The starting design was a nanobody directed at a glutaredoxin family protein from a Planctomycetota bacterium.

Target sequence: MSIDDAFGQLTPKLQSVSLQVYVSTFCFDCTRLKRLLDAHGIAYETVNISSVAGAAERLERETGKRGVPYVLVNGQHWVRGYHLEQPGRLNPELFVIELASALK

Starting nanobody: EVQLVESGGGLVQPGGSLTLSCAASGFTFSLYVMAWYRQAPGKKRELVAGITRDGETMYADSVKGRFTISRDNAKNSVYLQMNSLRAEDTAVYYCAASTSYNLNDTDAILYWGQGTLVTVSS

Backbone model:
């Protein structure tokens, strides 16, 4: 399955979904995730943990670490936005699988 | 022994150019994110530019378009080309090495150089 096909199957499910992407300033992984989402027309809000009060604390409390980027789905479910062992530190197919799982 | 040794700082007039160099030893240079930070008197140390092991770059907004970071893994060196220098660029410039891809938090920096002074003055 191509990356385009994977995102195409996901897009209808995202029409009524809130996506908040937790990022920090000067974050290479954050730039990579935003590029992927933008390239596939995925709408999201950005939450910068360096500037938004309480955001870093919430991220750490709920995910166990201050690692970014993370996607918060409908204010309830966290999906990691980077993959340490993958080429480019982000596997788009794995991200789509994990995001789709958070919608169920 | 890990060392990062900066060179190329000095006095330059506004609008001028300098190239900073950082020679690294004592670690596997090609596996690290490299960065330049600067600290002006009375200010906190701030990121200027960063470069991943694969050559992806980022810059502070204040230097974007004027400064260029580069690396030569064969020479274990990272460089900062500084053009169109301004008085507010006056600072001590530090070479830094990290395994973190988030350069905002300086506590994650593993190695720092000793710094090289850049003074931009008429």
């Amino acid at each position: 399955m191509s990356i385009d096909d994977a995102f195409g199957q996901l897009t209808p499910k995202l029409q009524s979904v809130s996506l908040q992407v937790y990022v920090s300033t000067f974050c290479f992984d954050c730039t990579r995730l935003k590029r992927l989402l933008d390239a596939h027309g995925i709408a999201y809000e950005t939450v910068n943990i360096s500037s938004v009060a309480g955001a870093a604390e919430r991220l750490e409390r709920e995910t166990g670490k201050r690692g970014v980027p993370y996607v918060l789905v409908n204010g309830q479910h966290w999906v990691r936005g980077y993959h340490l062992e993958q080429p480019g530190r982000l596997n788009p197919e794995l991200f789509v699988i994990e995001l789709a799982s958070a919608l169920k | 022994e890990v060392q990062l040794v900066e060179s190329g700082g000095g006095l330059v007039q506004p609008g001028g150019s300098l190239t900073l160099s950082c020679a690294a030893s004592g670690f596997t240079f090609s596996l690290y994110v490299m960065a330049w930070y600067r600290q002006a008197p009375g200010k906190k140390r701030e990121l200027v530019a960063g470069i991943t092991r694969d050559g992806e770059t980022m810059y502070a907004d204040s230097v974007k378009g004027r400064f260029t970071i580069s690396r030569d893994n064969a020479k274990n060196s990272v460089y900062l080309q500084m053009n169109s220098l301004r008085a507010e660029d006056t600072a001590v410039y530090y070479c830094a090495a990290s395994t973190s891809y988030n350069l905002n938090d300086t506590d994650a920096i593993l190695y720092w150089g000793q710094g090289t002074l850049v003074t931009v003055s008429s």

All structures and changes in binding described here were predicted, not measured. Residues are numbered sequentially along each chain, without an antibody scheme.

The nanobody sat where a target loop, Ser24 to Cys27, runs into a helix at Phe28. Its CDR2 residues Thr52, Glu56 and Met58 gathered around that phenylalanine, with Glu56 also forming salt bridges to target Arg32 and Arg35. Framework Leu47 rested against target Phe26. In CDR3, Tyr101 and Leu103 made backbone-to-backbone hydrogen bonds with target Phe28 and Phe26 respectively, while Asn102 and Asn104 hydrogen-bonded to target Ser24 and Ser50.

## Met58 to Ile

The variant changing methionine 58 to isoleucine behaved as a weaker binder in prediction. Isoleucine still met target Phe26 and Phe28 but no longer reached Cys27, and binder Glu56 lost its salt bridge to target Arg35. Methionine's longer, flexible chain probably followed this surface better.

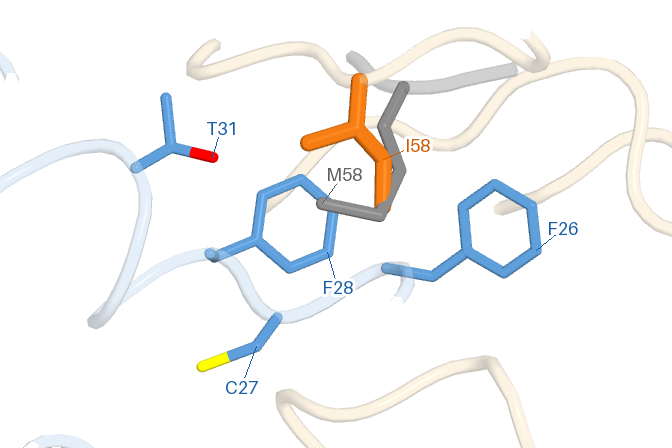
Methionine 58 (gray) to isoleucine (orange), with target Phe26, Cys27, Phe28 and Thr31 in blue. Dashes in these pictures mark polar contacts in a single prediction; the text follows the consensus of the predictions, so the two can differ.

## Thr52 to Phe

Threonine 52 to phenylalanine was modeled next, and it appeared to impair binding severely. Threonine had lain against target Phe28, whereas the variant could not be placed reliably. A rigid aromatic ring may have been too bulky here.

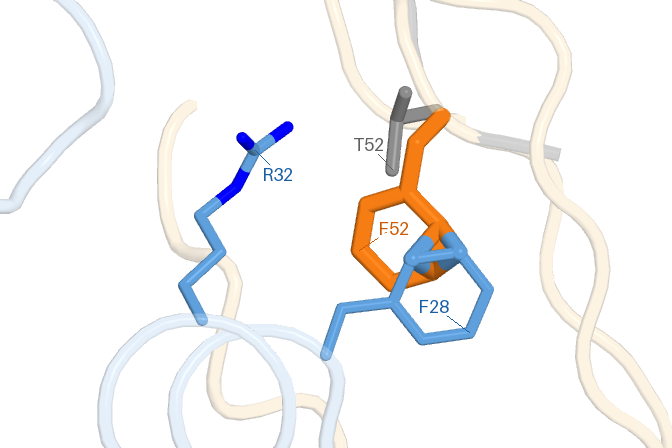
Threonine 52 to phenylalanine, beside target Phe28 and Arg32.

## Glu56 to Asn, Tyr101 to Trp

Glutamate 56 to asparagine with tyrosine 101 to tryptophan: probable large impairment. No dependable pose emerged. Asparagine lacks the charge that paired with target Arg32 and Arg35, and tryptophan might crowd tyrosine's place against target Phe28, Asp29 and Arg89. Either could have been responsible.

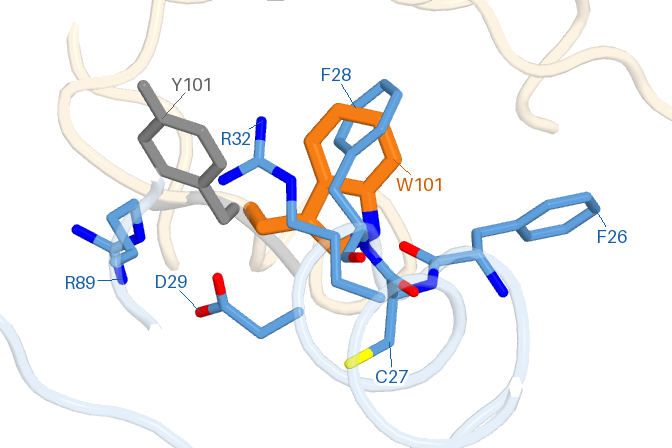
Tyrosine 101 to tryptophan, laid onto the earlier pose near target Phe28, Asp29 and Arg89.

## Glu56 to Tyr, Leu103 to Ile

Changing glutamate 56 to tyrosine and leucine 103 to isoleucine gave a much poorer predicted binder. Its position on the target was uncertain. Besides removing the acid, the pair put a branch next to the backbone that had bonded to target Phe26, possibly distorting it.

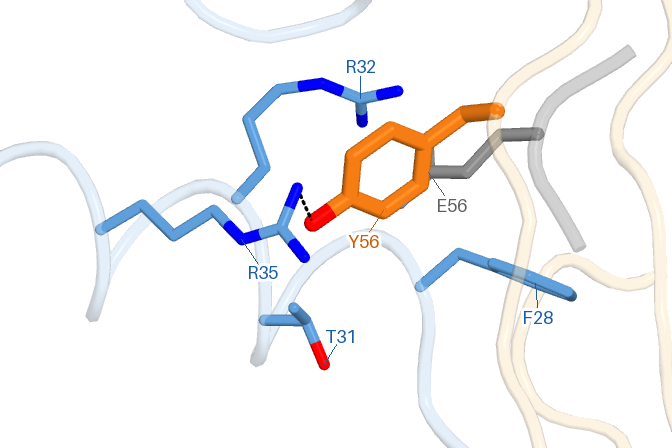
Glutamate 56 to tyrosine, with target Phe28, Thr31, Arg32 and Arg35.

## Gly50 to Lys, Tyr101 to Ile

Modeled together, glycine 50 to lysine and tyrosine 101 to isoleucine appeared to weaken binding greatly. No convincing complex formed. Glycine had only grazed target Phe28 and may have left no room for lysine, although the loss of the tyrosine ring could also have mattered.

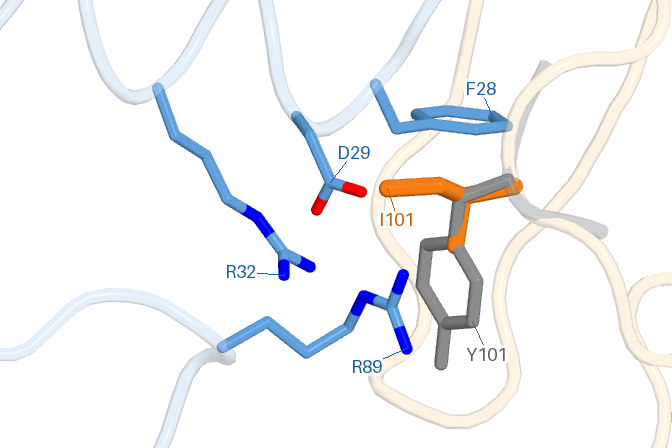
Tyrosine 101 to isoleucine, laid onto the earlier pose beside target Phe28, Asp29, Arg32 and Arg89.

## Ile51 to Leu

Isoleucine 51 to leucine: probable impairment. Both side chains merely brushed target Phe28, so the contacts did not explain the result.

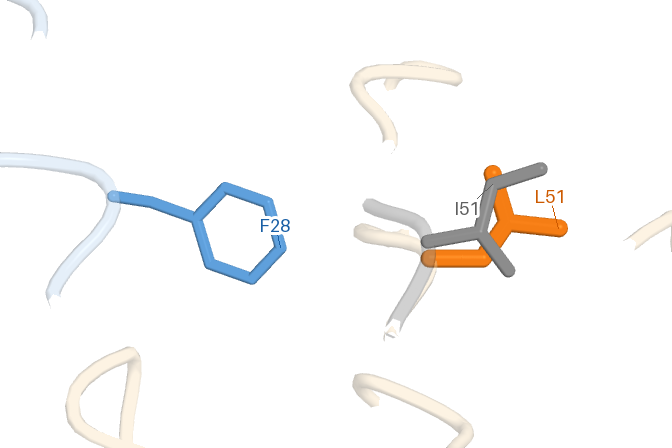
Isoleucine 51 to leucine, near target Phe28.

## Met58 to Tyr, Tyr101 to Glu

The variant combining methionine 58 to tyrosine with tyrosine 101 to glutamate was predicted to be badly compromised. It had no reliable pose. A stiff ring replaced the chain spanning target Phe26 to Phe28, and an acid replaced the ring near target Asp29, where like charges might repel.

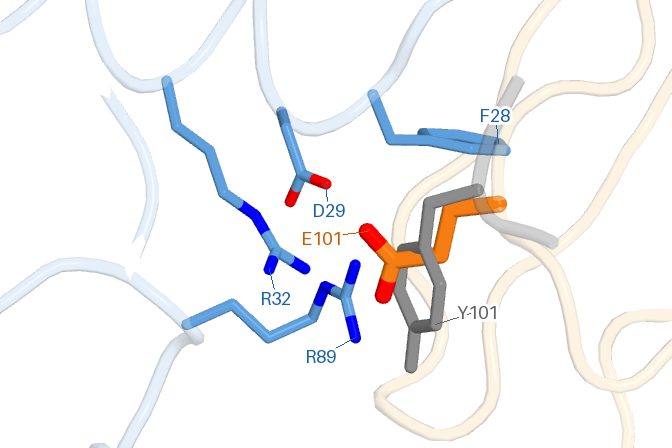
Tyrosine 101 to glutamate, superimposed on the earlier pose with target Phe28, Asp29, Arg32 and Arg89.

## Gly50 to Met

Glycine 50 to methionine, modeled alone, appeared to impair binding sharply. Glycine's glancing contact with target Phe28 gave way to an uncertain placement. Together with the lysine variant, this suggested that a long side chain did not fit here, charged or not.

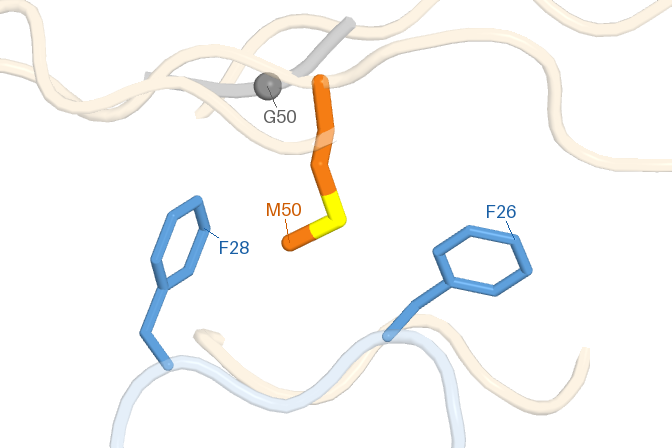
Glycine 50 to methionine, beside target Phe26 and Phe28.

## Glu56 to Tyr, Tyr101 to Glu

Glutamate 56 to tyrosine with tyrosine 101 to glutamate: probable severe impairment. The complex could not be modeled with confidence. The swap preserved net charge, suggesting that the location of the acid, the ring or both mattered.

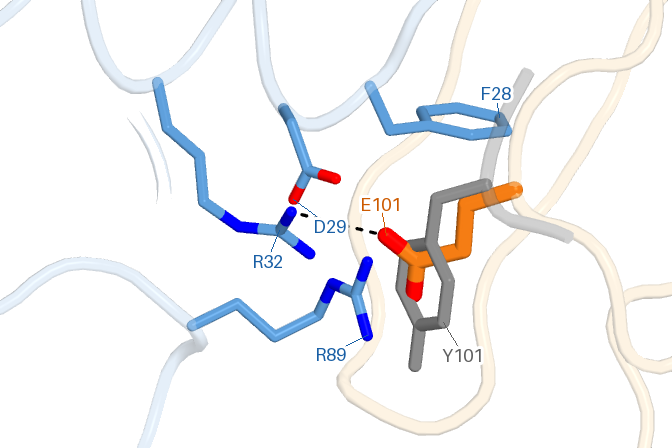
Tyrosine 101 to glutamate, among target Phe28, Asp29, Arg32 and Arg89.

## Asn104 to Asp

The variant changing asparagine 104 to aspartate behaved as an improved binder in prediction and replaced the start as the best design so far. Asparagine had touched target Thr25 and Phe26 and bonded to Ser50. Aspartate kept that packing but traded the Ser50 bond for hydrogen bonds to target Ser24 and the backbone of Thr25 and Phe26. A carboxylate accepts bonds well from hydroxyls and backbone amides, which likely explained the gain.

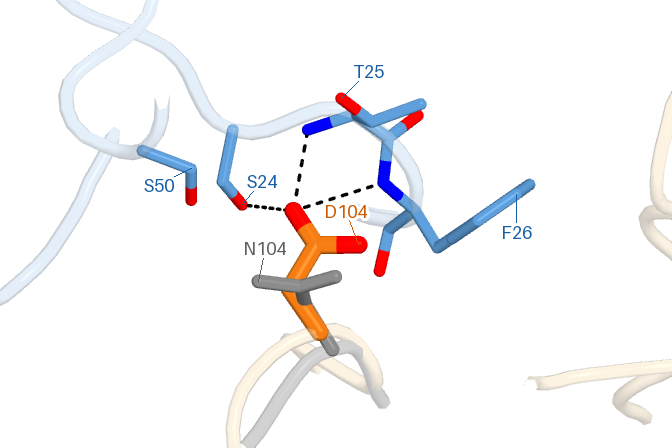
Asparagine 104 to aspartate, with target Ser24, Thr25, Phe26 and Ser50.

## Tyr101 to Val

Modeled on that new background, tyrosine 101 to valine appeared to weaken binding. Valine retained the backbone bond to target Phe28 and touched Asp29, but lost tyrosine's contact with target Arg89. The ring's reach probably contributed something the backbone could not.

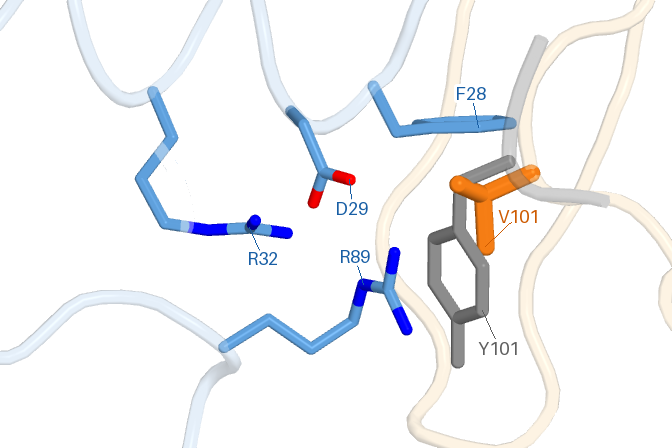
Tyrosine 101 to valine, near target Phe28, Asp29, Arg32 and Arg89.

## Thr52 to Leu

Threonine 52 to leucine: probable wash. Leucine leaned on target Phe28 as threonine had. Binder Asp54 gained a salt bridge to target Arg32 and binder Tyr101 met target Asp29, yet neither brought a clear predicted benefit. The best design so far kept threonine.

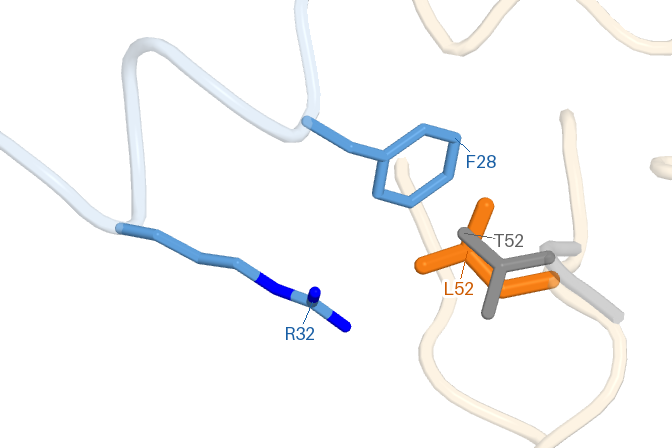
Threonine 52 to leucine, beside target Phe28 and Arg32.

## Thr52 to Ser, Ser98 to Asp

Changing threonine 52 to serine and serine 98 to aspartate produced a far weaker predicted binder. Ser52 still touched target Phe28, position 98 made no lasting target contact before or after, and binder Asp104 gained a bond to target Ser50. These contacts left the drop unexplained.

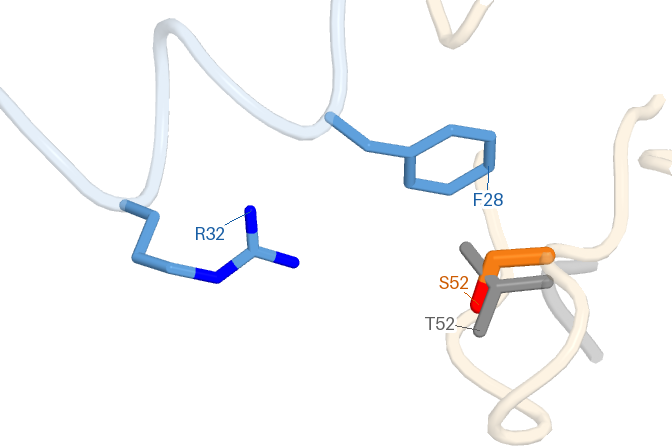
Threonine 52 to serine, with target Phe28 and Arg32.

## Asp104 to His

In the model, aspartate 104 to histidine appeared to damage binding heavily. Histidine lay against target Thr25 and Ser50, without the hydrogen bonds to Ser24 and the loop backbone. This supported the idea that the loop suited a compact acceptor.

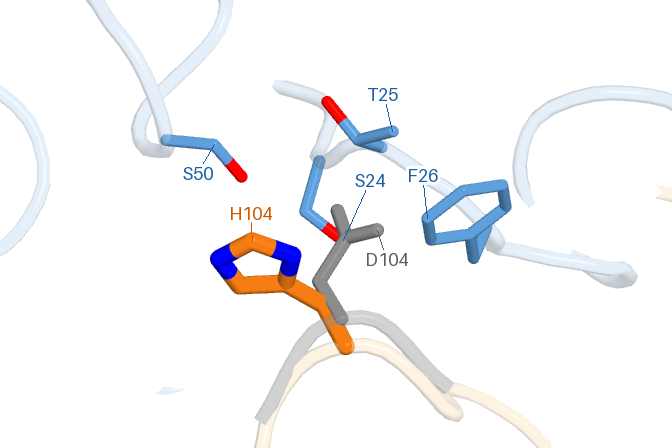
Aspartate 104 to histidine, near target Ser24, Thr25, Phe26 and Ser50.

## Asn102 to Val

Asparagine 102 to valine: probable improvement, and it was carried forward alongside Asp104. A hydrogen bond to target Ser24 gave way to contact with target Cys27. Covering the fairly nonpolar cysteine may have been worth more, especially as binder Asp104 already offered Ser24 a partner.

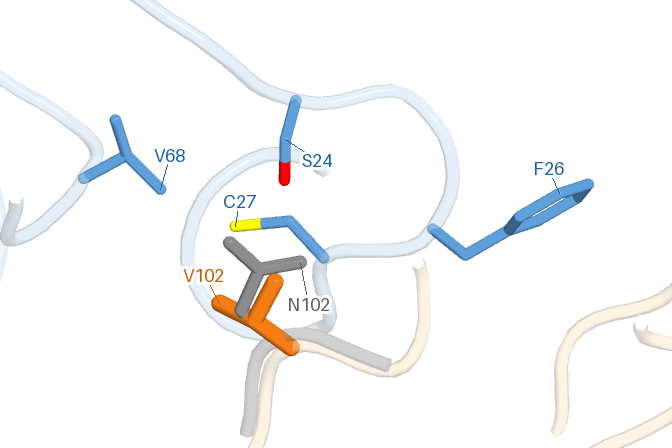
Asparagine 102 to valine, among target Ser24, Phe26, Cys27 and Val68.

## Thr52 to Leu, Arg53 to Ser

The variant pairing threonine 52 to leucine with arginine 53 to serine was predicted to bind better, and both substitutions were kept. Leu52 maintained contact with target Phe28, while neither residue at 53 engaged the target steadily. Binder Asp54 again paired with target Arg32, and binder Tyr101 touched target Asp29. Leucine alone had produced those contacts without a gain, so removing a positive charge near an arginine-bearing helix may have helped. However, that earlier variant lacked Val102, leaving the credit uncertain.

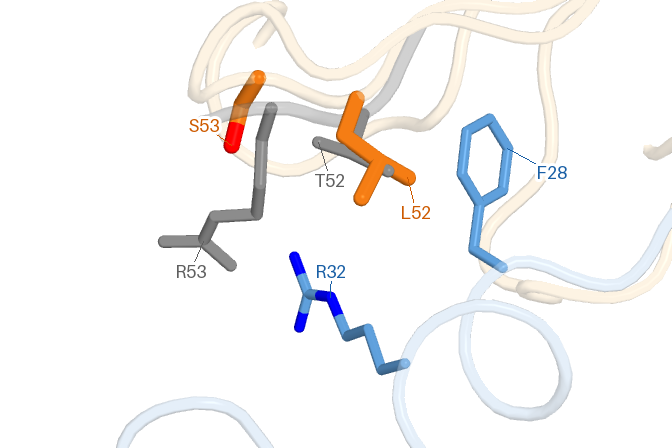
Threonine 52 to leucine and arginine 53 to serine, with target Phe28 and Arg32.

## Val102 to Ile, Asp104 to Lys

Valine 102 to isoleucine was modeled with aspartate 104 to lysine, and the pair appeared to impair binding. Isoleucine preserved the contact with target Cys27. Lysine stayed against target Thr25 and Phe26 but lacked aspartate's hydrogen bonds, a plausible cause that this variant did not isolate.

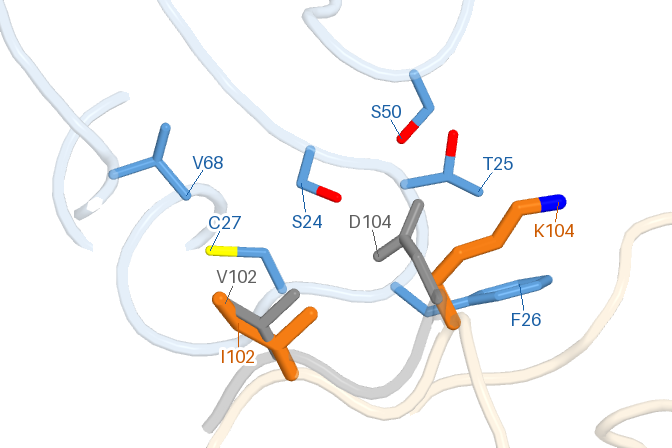
Valine 102 to isoleucine and aspartate 104 to lysine, beside target Ser24 to Cys27, Ser50 and Val68.

## Val102 to Phe, Asp104 to Ala

Valine 102 to phenylalanine with aspartate 104 to alanine: probable large impairment. Phenylalanine only skimmed the target loop instead of settling on Cys27, and alanine retained just a contact with target Phe26. Poorer packing and lost hydrogen bonds may both have contributed.

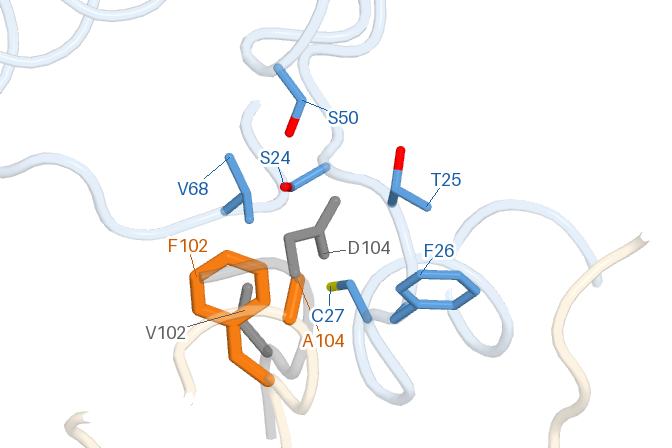
Valine 102 to phenylalanine and aspartate 104 to alanine, near target Ser24 to Cys27, Ser50 and Val68.

## The resulting design and the target's preferences

The best design overall carried Leu52, Ser53, Val102 and Asp104. It was predicted to bind far better than the start, with a confidently modeled interface.

Final nanobody: EVQLVESGGGLVQPGGSLTLSCAASGFTFSLYVMAWYRQAPGKKRELVAGILSDGETMYADSVKGRFTISRDNAKNSVYLQMNSLRAEDTAVYYCAASTSYVLDDTDAILYWGQGTLVTVSS

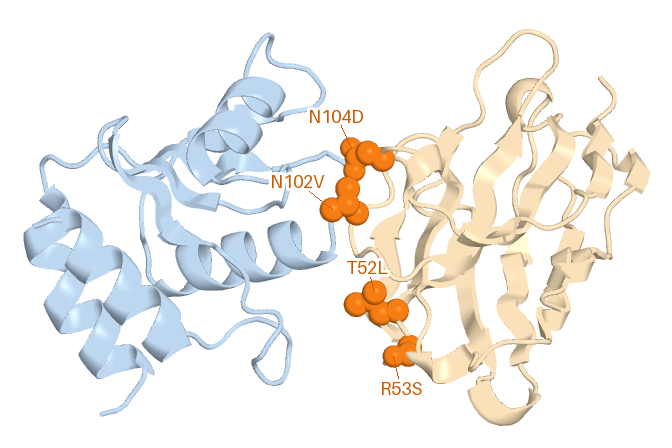
The whole final complex, with the target pale blue, the binder pale orange and side chains differing from the start as orange spheres.

The predictions favored nonpolar cover over target Phe26, Cys27 and Phe28, supplied by binder Leu47, Leu52, Met58, Ala60, Val102 and Leu103. Flexible methionine suited position 58 and compact valine suited 102, while leucine at 52 came out ahead when accompanied by Ser53. Tyr101 and Leu103 held CDR3 to the target backbone, with tyrosine also reaching target Arg89. The clearest polar preference was aspartate at 104, accepting hydrogen bonds from the target's Ser24 to Phe26 loop. Acids at 54 and 56 paired with target Arg32, although neither was tested alone.

The predictions argued against long side chains in place of binder Gly50, leucine at 51, phenylalanine at 52, isoleucine at 58 and valine at 101. Every variant that replaced Glu56, Tyr101 or Asp104 was also expected to bind less well, though many of those carried a second substitution.